# Side-chain swaps in a nanobody directed at a lipopolysaccharide-assembly protein

The target is a lipopolysaccharide-assembly protein from Bacteroidota, or possibly one domain of it.

Target sequence: MKPVSGFRWIIRTFFIIHFSLFINSCGVYSFTGTTLSPDLKSITISNFTMATAGGPANLALNFNEKLKEYYQRYTNLKVLPNNGDLSLEGSITNYDLLAVAPTASDQAGLNRLQVTVQVRFVNNKDESKNFEQSFSFYQDFPQNQTLTQNEGRLVPKILDQLVLDIFNKTAADW

Starting nanobody, numbered sequentially along the chain: DVQLQASGGGSVQAGGSLRLSCVASQNLPSFVPVGWYRQVPGSQRERVALIAGERIEYAGSVEGRFTISRDNAKNSIYLQMNNLKPEDSAVYYCRAFYKGDYWGQGTQVTVSS

Predicted structure:
Amino acid sequence: MKPVSGFRWIIRTFFIIHFSLFINSCGVYSFTGTTLSPDLKSITISNFTMATAGGPANLALNFNEKLKEYYQRYTNLKVLPNNGDLSLEGSITNYDLLAVAPTASDQAGLNRLQVTVQVRFVNNKDESKNFEQSFSFYQDFPQNQTLTQNEGRLVPKILDQLVLDIFNKTAADW
Amino acid sequence: DVQLQASGGGSVQAGGSLRLSCVASQNLPSFVPVGWYRQVPGSQRERVALIAGERIEYAGSVEGRFTISRDNAKNSIYLQMNNLKPEDSAVYYCRAFYKGDYWGQGTQVTVSS
């Protein structure tokens, strides 16, 4: 049947057009590009405040320094004192020492040091990326040891992870 | 610039195992977020597994079957995939964010019934 040739050409063209649409859809996200828009050039990181009575006196200072350092060293963003394309602010809301029950007979229980920060993030170029969210992380240590014995070792690890979690939510879009 | 080289894909029967590897062209400090993503043609790319510092996360569909790990001495990131199912068939991409967002070229995983 000679009409079949024209029908097959139309079907082929249809598939080519649909295939092109799929390719075009994937082209919006470069495999080698960053998740940050090219027009995002700066970030303002306001000093986080203490909104809890607990923790070392320098907790917020150390957190603020780690947060700023991470964005300065590991992004192409310029850290500005104000008017950044991105904005971070918030507070440390919890510094808690919790008991964790033993997981097996004969094993000593654990103490859990947990830190929580509340974060407000604003993307001045794309408001759909704005959020307010709590971030929490912890480290455990044996119950036969004191917080004082472990605090200097554990707090930096907790703060480093919180900074990384905030970065992953804001810049990396994980 | 970091270059990521993914490998270890292939064809396997359902219930089988594969181990994916991703080698970085330079040292990635242990705090650098690394992960594995997968994409089926016509679908959005989805996160399968993440290591970010001490935090390890998995997609619900792979939890208990897949294990992400890293060997910083070898600049390598691994995905051990056990009990593979046909729905795990996809191109798998490794990702690292270290002074920029970097992706491997992908490695095909095909799981037959």

Every structure and binding outcome here is a prediction drawn from a modeled interface, not a measurement.

## 1. Arg55Glu

With Arg55Glu in CDR2, the binder is predicted to hold the target far less tightly. In the starting design, Arg55 forms a salt bridge with target Asp165, hydrogen-bonds to the backbone of Ser136 and lies against Phe137. The glutamate candidate cannot be placed reliably on the target. Reversing the charge probably replaces attraction to Asp165 with repulsion, and it also removes a hydrogen-bond donor. The starting design remains the parent, the best design so far and the basis for the next swap.

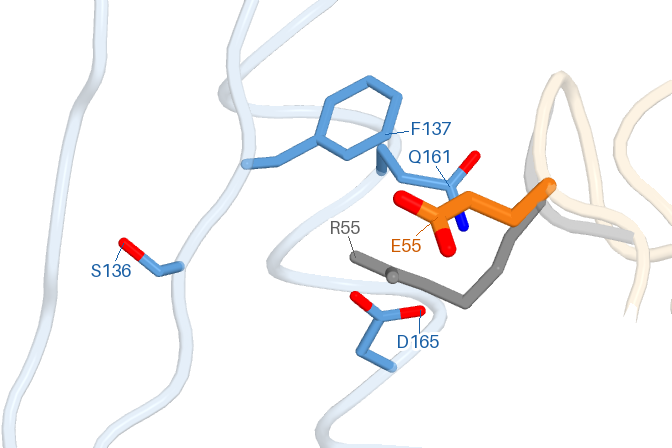
Arg55Glu laid onto the parent's pose, with the old side chain in gray, the new one in orange and target Ser136, Phe137, Gln161 and Asp165 in blue. Here and below, any dashes link polar atoms that lie close in one sampled model; the text follows the consensus of the predictions, so the two can differ.

## 2. Arg55Tyr

Predicted affinity after Arg55Tyr is greatly reduced, and again no dependable binding geometry emerges. Tyrosine could in principle stack with target Phe137 and donate a hydrogen bond, but it cannot form the salt bridge to Asp165. Since a neutral residue also fares badly, the loss of arginine's own interactions seems a better explanation than repulsion alone. Arg55 stays.

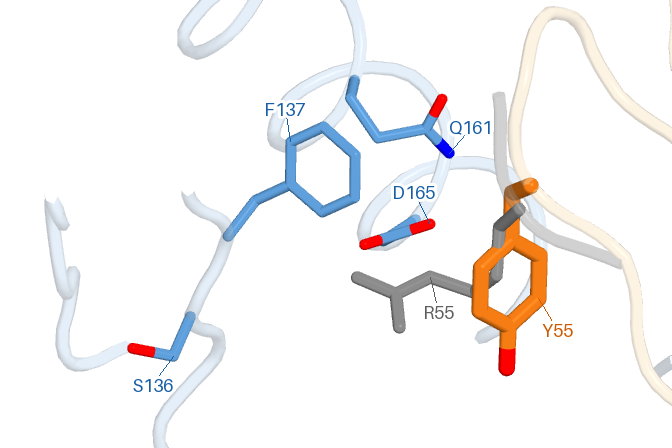
Arg55Tyr laid onto the parent's pose, beside target Ser136, Phe137, Gln161 and Asp165.

## 3. Val34Lys

Taken alone, the Val34Lys candidate is expected to bind about as tightly as the parent. Val34, in CDR1, only grazes target Trp174, and the lysine finds no lasting partner. The position seems to contribute little to the interface with either residue, and the swap is not kept.

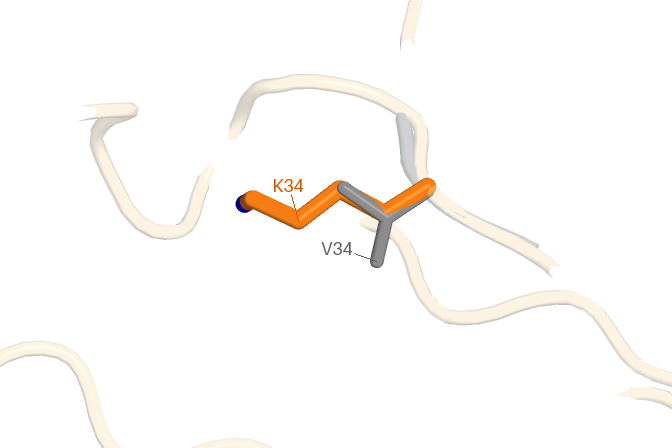
Val34Lys, with the parent laid onto the new pose and no target residue near enough to draw.

## 4. Gly53Tyr

Gly53Tyr likely makes the modeled binder neither tighter nor looser. The CDR2 glycine sits at the fringe of target Gln161 and Leu164, whereas the tyrosine rests against Asp160 and Gln161. Binder Phe31 also reaches Asp160, and the Arg55 backbone gains a hydrogen bond to Gln161. However, binder Glu54 loses its hydrogen bond to target Gln139, and Arg55 its close packing with Asp165. These changes may cancel, and the parent is retained.

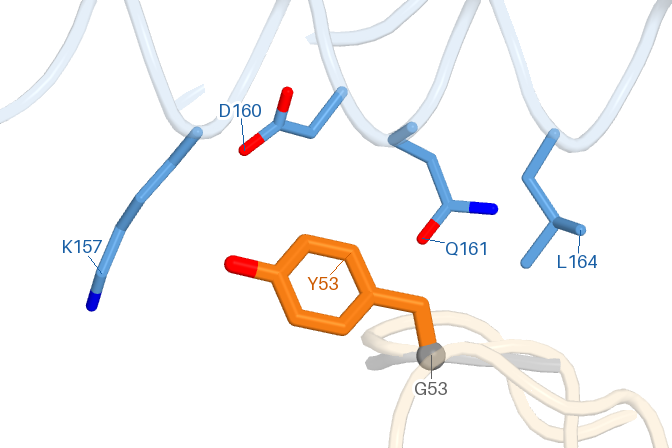
Gly53Tyr, with the parent laid onto the new pose, near target Lys157, Asp160, Gln161 and Leu164.

## 5. Tyr98Trp

Swapping in Tyr98Trp leaves a binder predicted to behave much like the parent. Both CDR3 side chains lie against target Tyr74, and the larger indole ring reaches nothing new. Tyr98 stays.

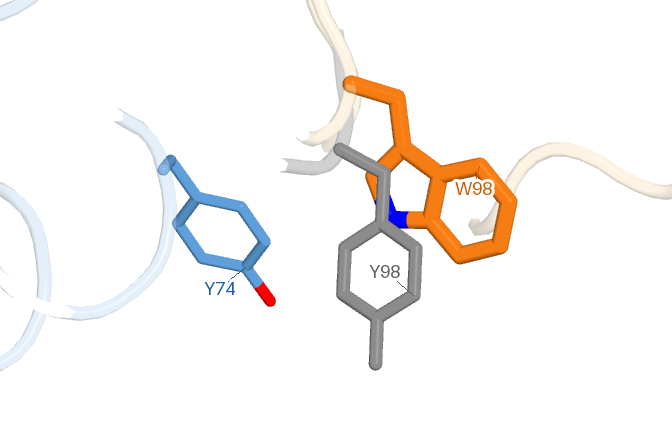
Tyr98Trp beside target Tyr74.

## 6. Leu50Ala

On this prediction, Leu50Ala would make binding stronger. This CDR2 position meets target Trp174 both before and after the swap, so the contacts do not explain the gain. One possibility is that a methyl group accommodates the bulky tryptophan more comfortably than leucine does. The Ala50 candidate becomes the parent.

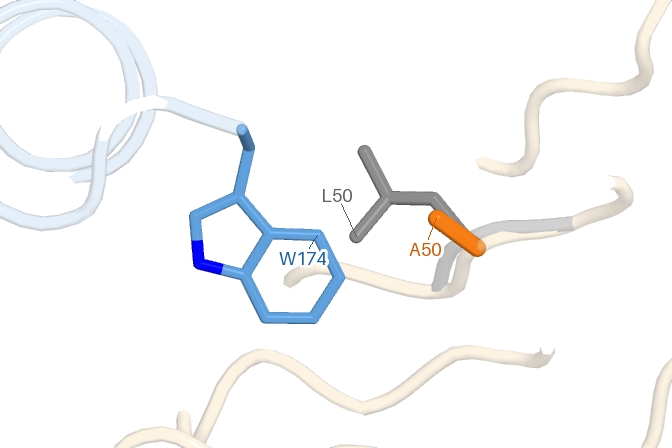
Leu50Ala beside target Trp174.

## 7. Gly35Phe

With Gly35Phe, the modeled binder appears to hold the target less tightly. Gly35, in CDR1, makes only glancing contact with target Trp174. The phenylalanine meets Ala172 instead, and the binder shifts on the target. Although binder Phe97 picks up target Ala171, binder Phe31, Pro33 and Ala52 part from Tyr70, Trp174 and Leu164, respectively. The ring probably acts as a wedge where there is little spare room, and the swap is dropped.

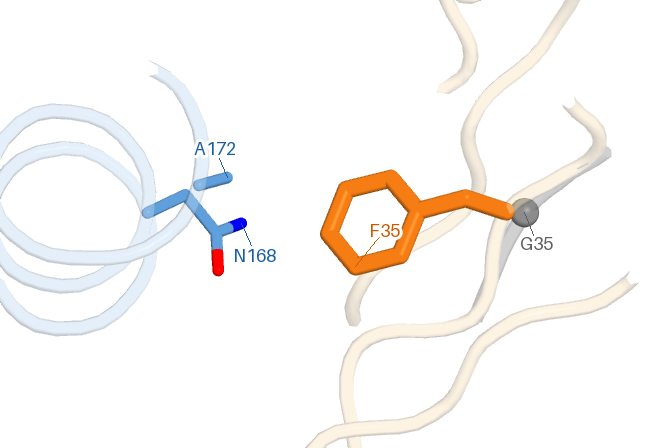
Gly35Phe, with the parent laid onto the new pose, near target Asn168 and Ala172.

## 8. Arg55His

Computed affinity after Arg55His falls sharply, and the candidate has no well-defined placement on the target. Histidine is shorter than arginine and mostly uncharged at neutral pH, so it is unlikely to pair with target Asp165 while also reaching the Ser136 backbone. Together with the glutamate and tyrosine results, this suggests that the site calls for a long, positively charged donor. The parent keeps Arg55.

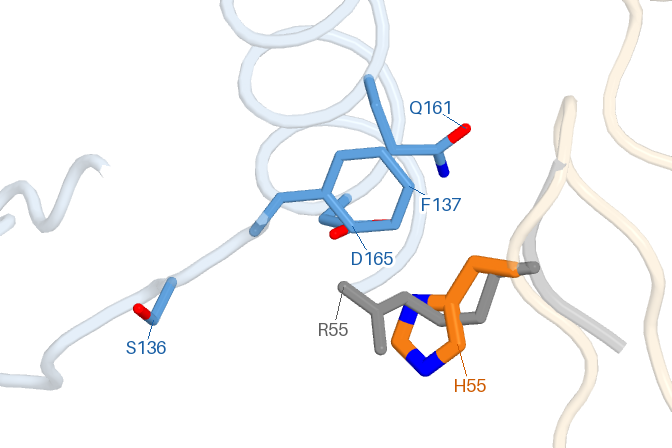
Arg55His among target Ser136, Phe137, Gln161 and Asp165.

## 9. Phe31Leu

On its own, the binder's Phe31Leu swap is predicted to give far tighter binding than the parent. The CDR1 phenylalanine lies against target Tyr70 and Tyr74. Leucine keeps both partners, reaches Asp160 and forms a hydrogen bond to Tyr70 through its backbone. Binder Pro29 and Val32 now also meet Tyr74, and Lys99 meets target Arg73.

A smaller, nonplanar side chain plausibly lets the loop settle closer to these helical tyrosines. That seems to outweigh the losses: binder Pro33 leaves target Asn168, Ala50 leaves Trp174, and Arg95 gives up its hydrogen bond to the Ala172 backbone. Leu31 is carried forward alongside Ala50.

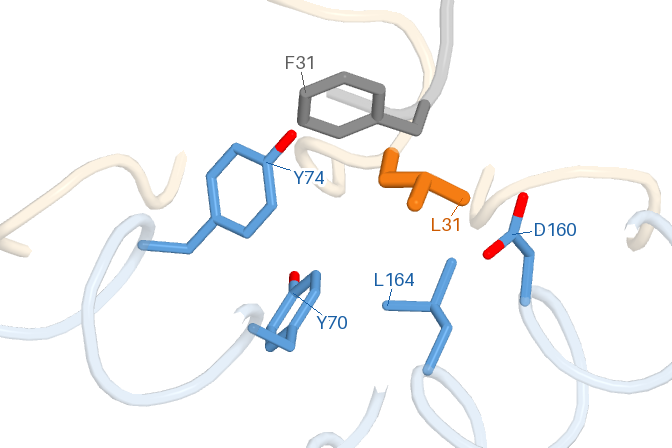
Binder Phe31Leu among target Tyr70, Tyr74, Asp160 and Leu164.

## 10. Lys99Arg

Lys99Arg likely leaves predicted binding neither tighter nor looser. With either residue, this part of the CDR3 backbone hydrogen-bonds to target Tyr74 and Asn76, and contact with Tyr74 persists. Arginine trades packing against target Arg73 for a hydrogen bond to its backbone. Main-chain bonds that survive the swap may account for the tolerance. Lys99 is retained.

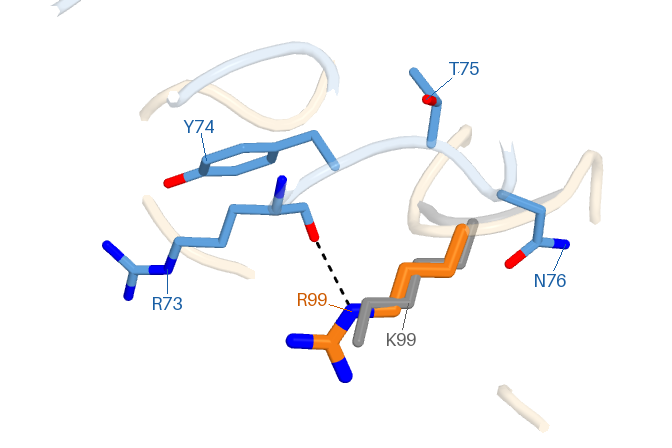
Lys99Arg alongside target Arg73, Tyr74, Thr75 and Asn76.

## 11. Tyr98Trp with Leu31 and Ala50

Swapping Tyr98Trp into the current parent yields a weaker predicted binder. Position 98 still rests on target Tyr74, and binder Ala50 even regains Trp174, so the contacts offer no clear cause. The same swap is neutral in candidate 5; perhaps the indole is harder to fit now that CDR1 has gathered around Tyr74. It is not kept.

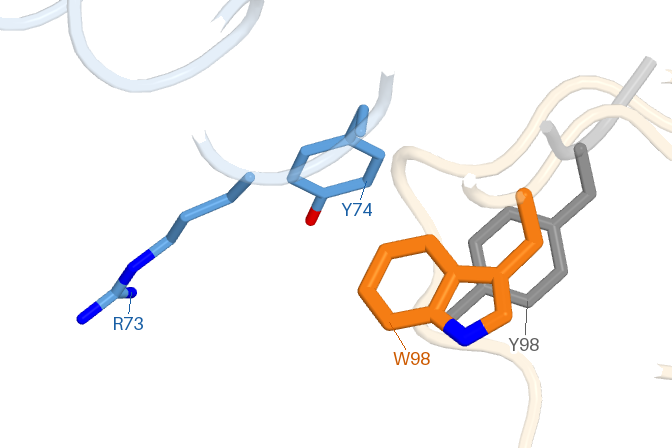
Tyr98Trp near target Arg73 and Tyr74.

## 12. Leu31Ile

As modeled, Leu31Ile would make binding weaker. Isoleucine preserves the backbone hydrogen bond to target Tyr70 and the packing against Tyr70 and Tyr74, but no longer reaches Asp160. Binder Ala50 returns to target Trp174 without making up the difference. Because the two residues are isomers, shape is the likely cause, with branching next to the backbone suiting this site less well. Leu31 stays.

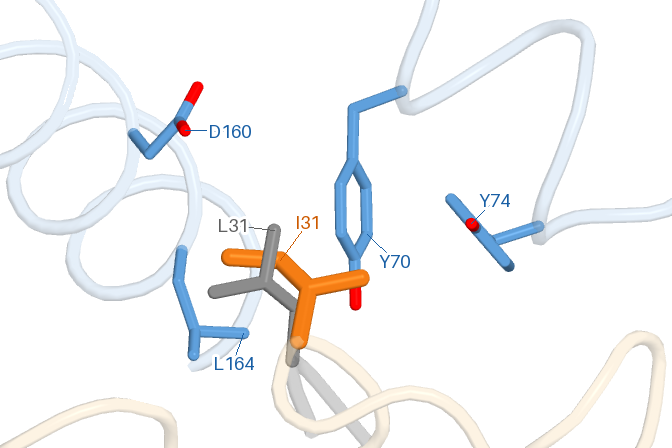
Leu31Ile among target Tyr70, Tyr74, Asp160 and Leu164.

## 13. Gly100Arg

With Gly100Arg, the binder is predicted to hold the target more tightly. The CDR3 glycine only brushes target Asn76, and the arginine makes no persistent contact, so no direct interaction explains the result. Elsewhere, binder Ala50 regains target Trp174, and Lys99 moves its packing from target Tyr74 to Thr75. Replacing a flexible glycine may favor a better-fitting loop conformation. Arg100 joins Leu31 and Ala50 in the new parent.

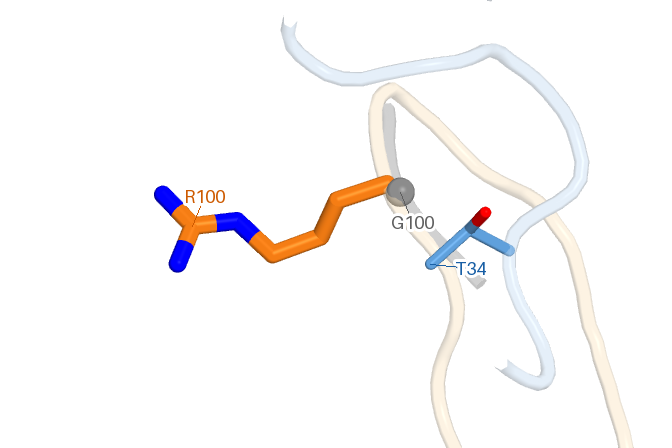
Gly100Arg with target Thr34.

## 14. Glu54Asp

Expected affinity after Glu54Asp is essentially unchanged. The shorter CDR2 residue keeps its contact with target Phe137 and its backbone hydrogen bond to Gln161, but loses the bond to Gln139. Binder Gln44, in the framework, gains a contact with the target's Phe31. As in candidate 4, the Gln139 bond seems dispensable or readily offset. The parent stands.

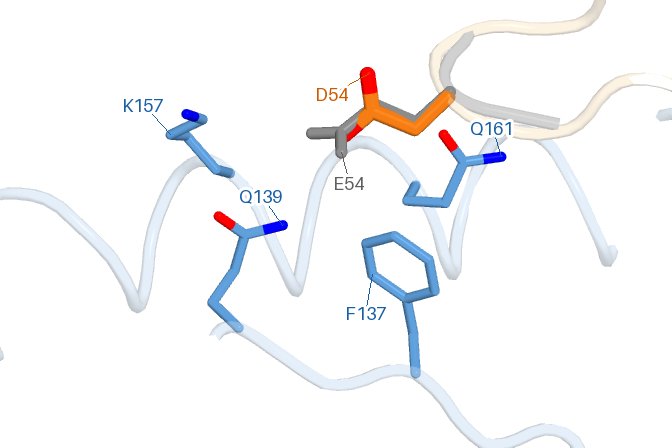
Glu54Asp near target Phe137, Gln139, Lys157 and Gln161.

## 15. Asp101His

Taken alone, the Asp101His candidate is computed to bind less tightly than the parent. Asp101, in CDR3, nestles against target Thr34 and Thr35 and hydrogen-bonds to both the side chain and backbone of Thr35. Histidine still touches these threonines and reaches Trp174, but bonds to the Thr34 backbone instead. Binder Tyr37 also loses its hydrogen bond to the target's Asp173 backbone, while Arg47 and Ala50 no longer pack against Trp174. The ring probably both replaces a well-matched acceptor and disturbs the seating of the target's C-terminal residues. Asp101 stays.

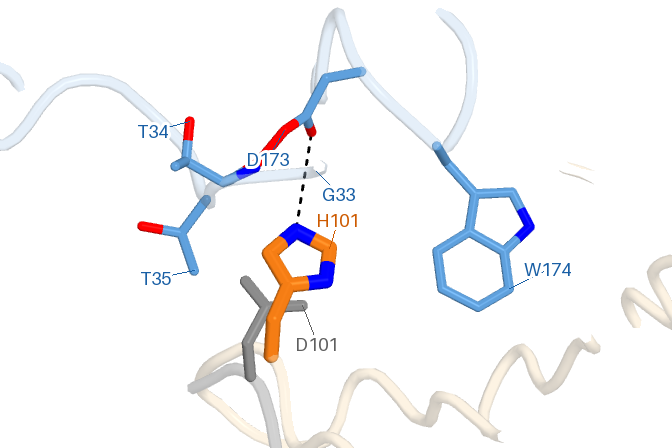
Asp101His among target Gly33, Thr34, Thr35, Asp173 and Trp174.

## 16. Tyr98Phe

Tyr98Phe likely makes the binder neither tighter nor looser in the prediction. Phenylalanine lies against target Tyr74 as tyrosine does, which suggests that the hydroxyl adds little. The parent is retained.

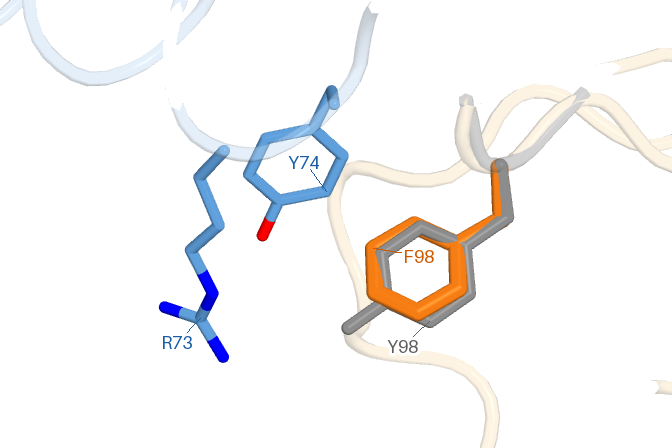
Tyr98Phe near target Arg73 and Tyr74.

## The resulting design and the target's preferences

The best design is candidate 13, which combines Phe31Leu, Leu50Ala and Gly100Arg. Its interface is modeled with confidence, and it is predicted to bind far more tightly than the starting nanobody.

Final sequence: DVQLQASGGGSVQAGGSLRLSCVASQNLPSLVPVGWYRQVPGSQRERVAAIAGERIEYAGSVEGRFTISRDNAKNSIYLQMNNLKPEDSAVYYCRAFYKRDYWGQGTQVTVSS

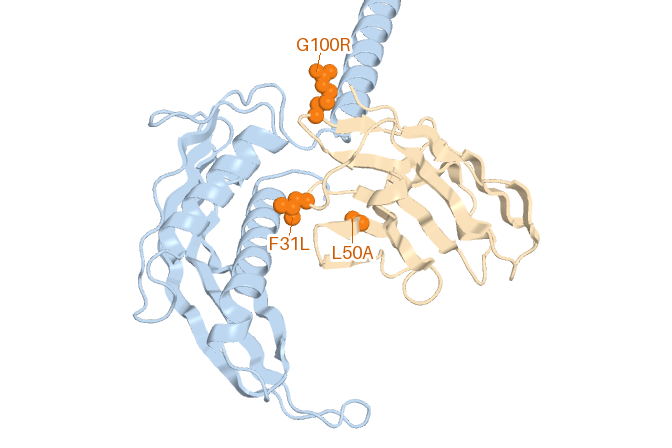
The final complex, with the target in pale blue, the binder in pale orange and the side chains changed by Phe31Leu, Leu50Ala and Gly100Arg as orange spheres.

The predictions favor a binder that keeps its polar anchors. Position 55 calls for arginine, which links target Asp165, Ser136 and Phe137. Position 101 suits aspartate, a compact hydrogen-bond acceptor for target Thr35.

Around target Tyr70 and Tyr74, fit seems to count for more than size. Leucine is preferred at binder position 31 over phenylalanine or isoleucine, supported by Pro29, Val32, a tyrosine or phenylalanine at 98, and lysine or arginine at 99. Near target Trp174, small residues are favored at binder positions 35 and 50, while Pro33, Arg47, Arg95 and Phe97 surround the tryptophan, although no swap tests their contributions. Arginine is preferred to glycine at binder position 100, apparently for indirect reasons.

The predictions argue most strongly against an acidic or neutral aromatic replacement for Arg55. They also disfavor added bulk in the form of phenylalanine at 35, histidine at 101 and, once Leu31 and Ala50 are present, tryptophan at 98.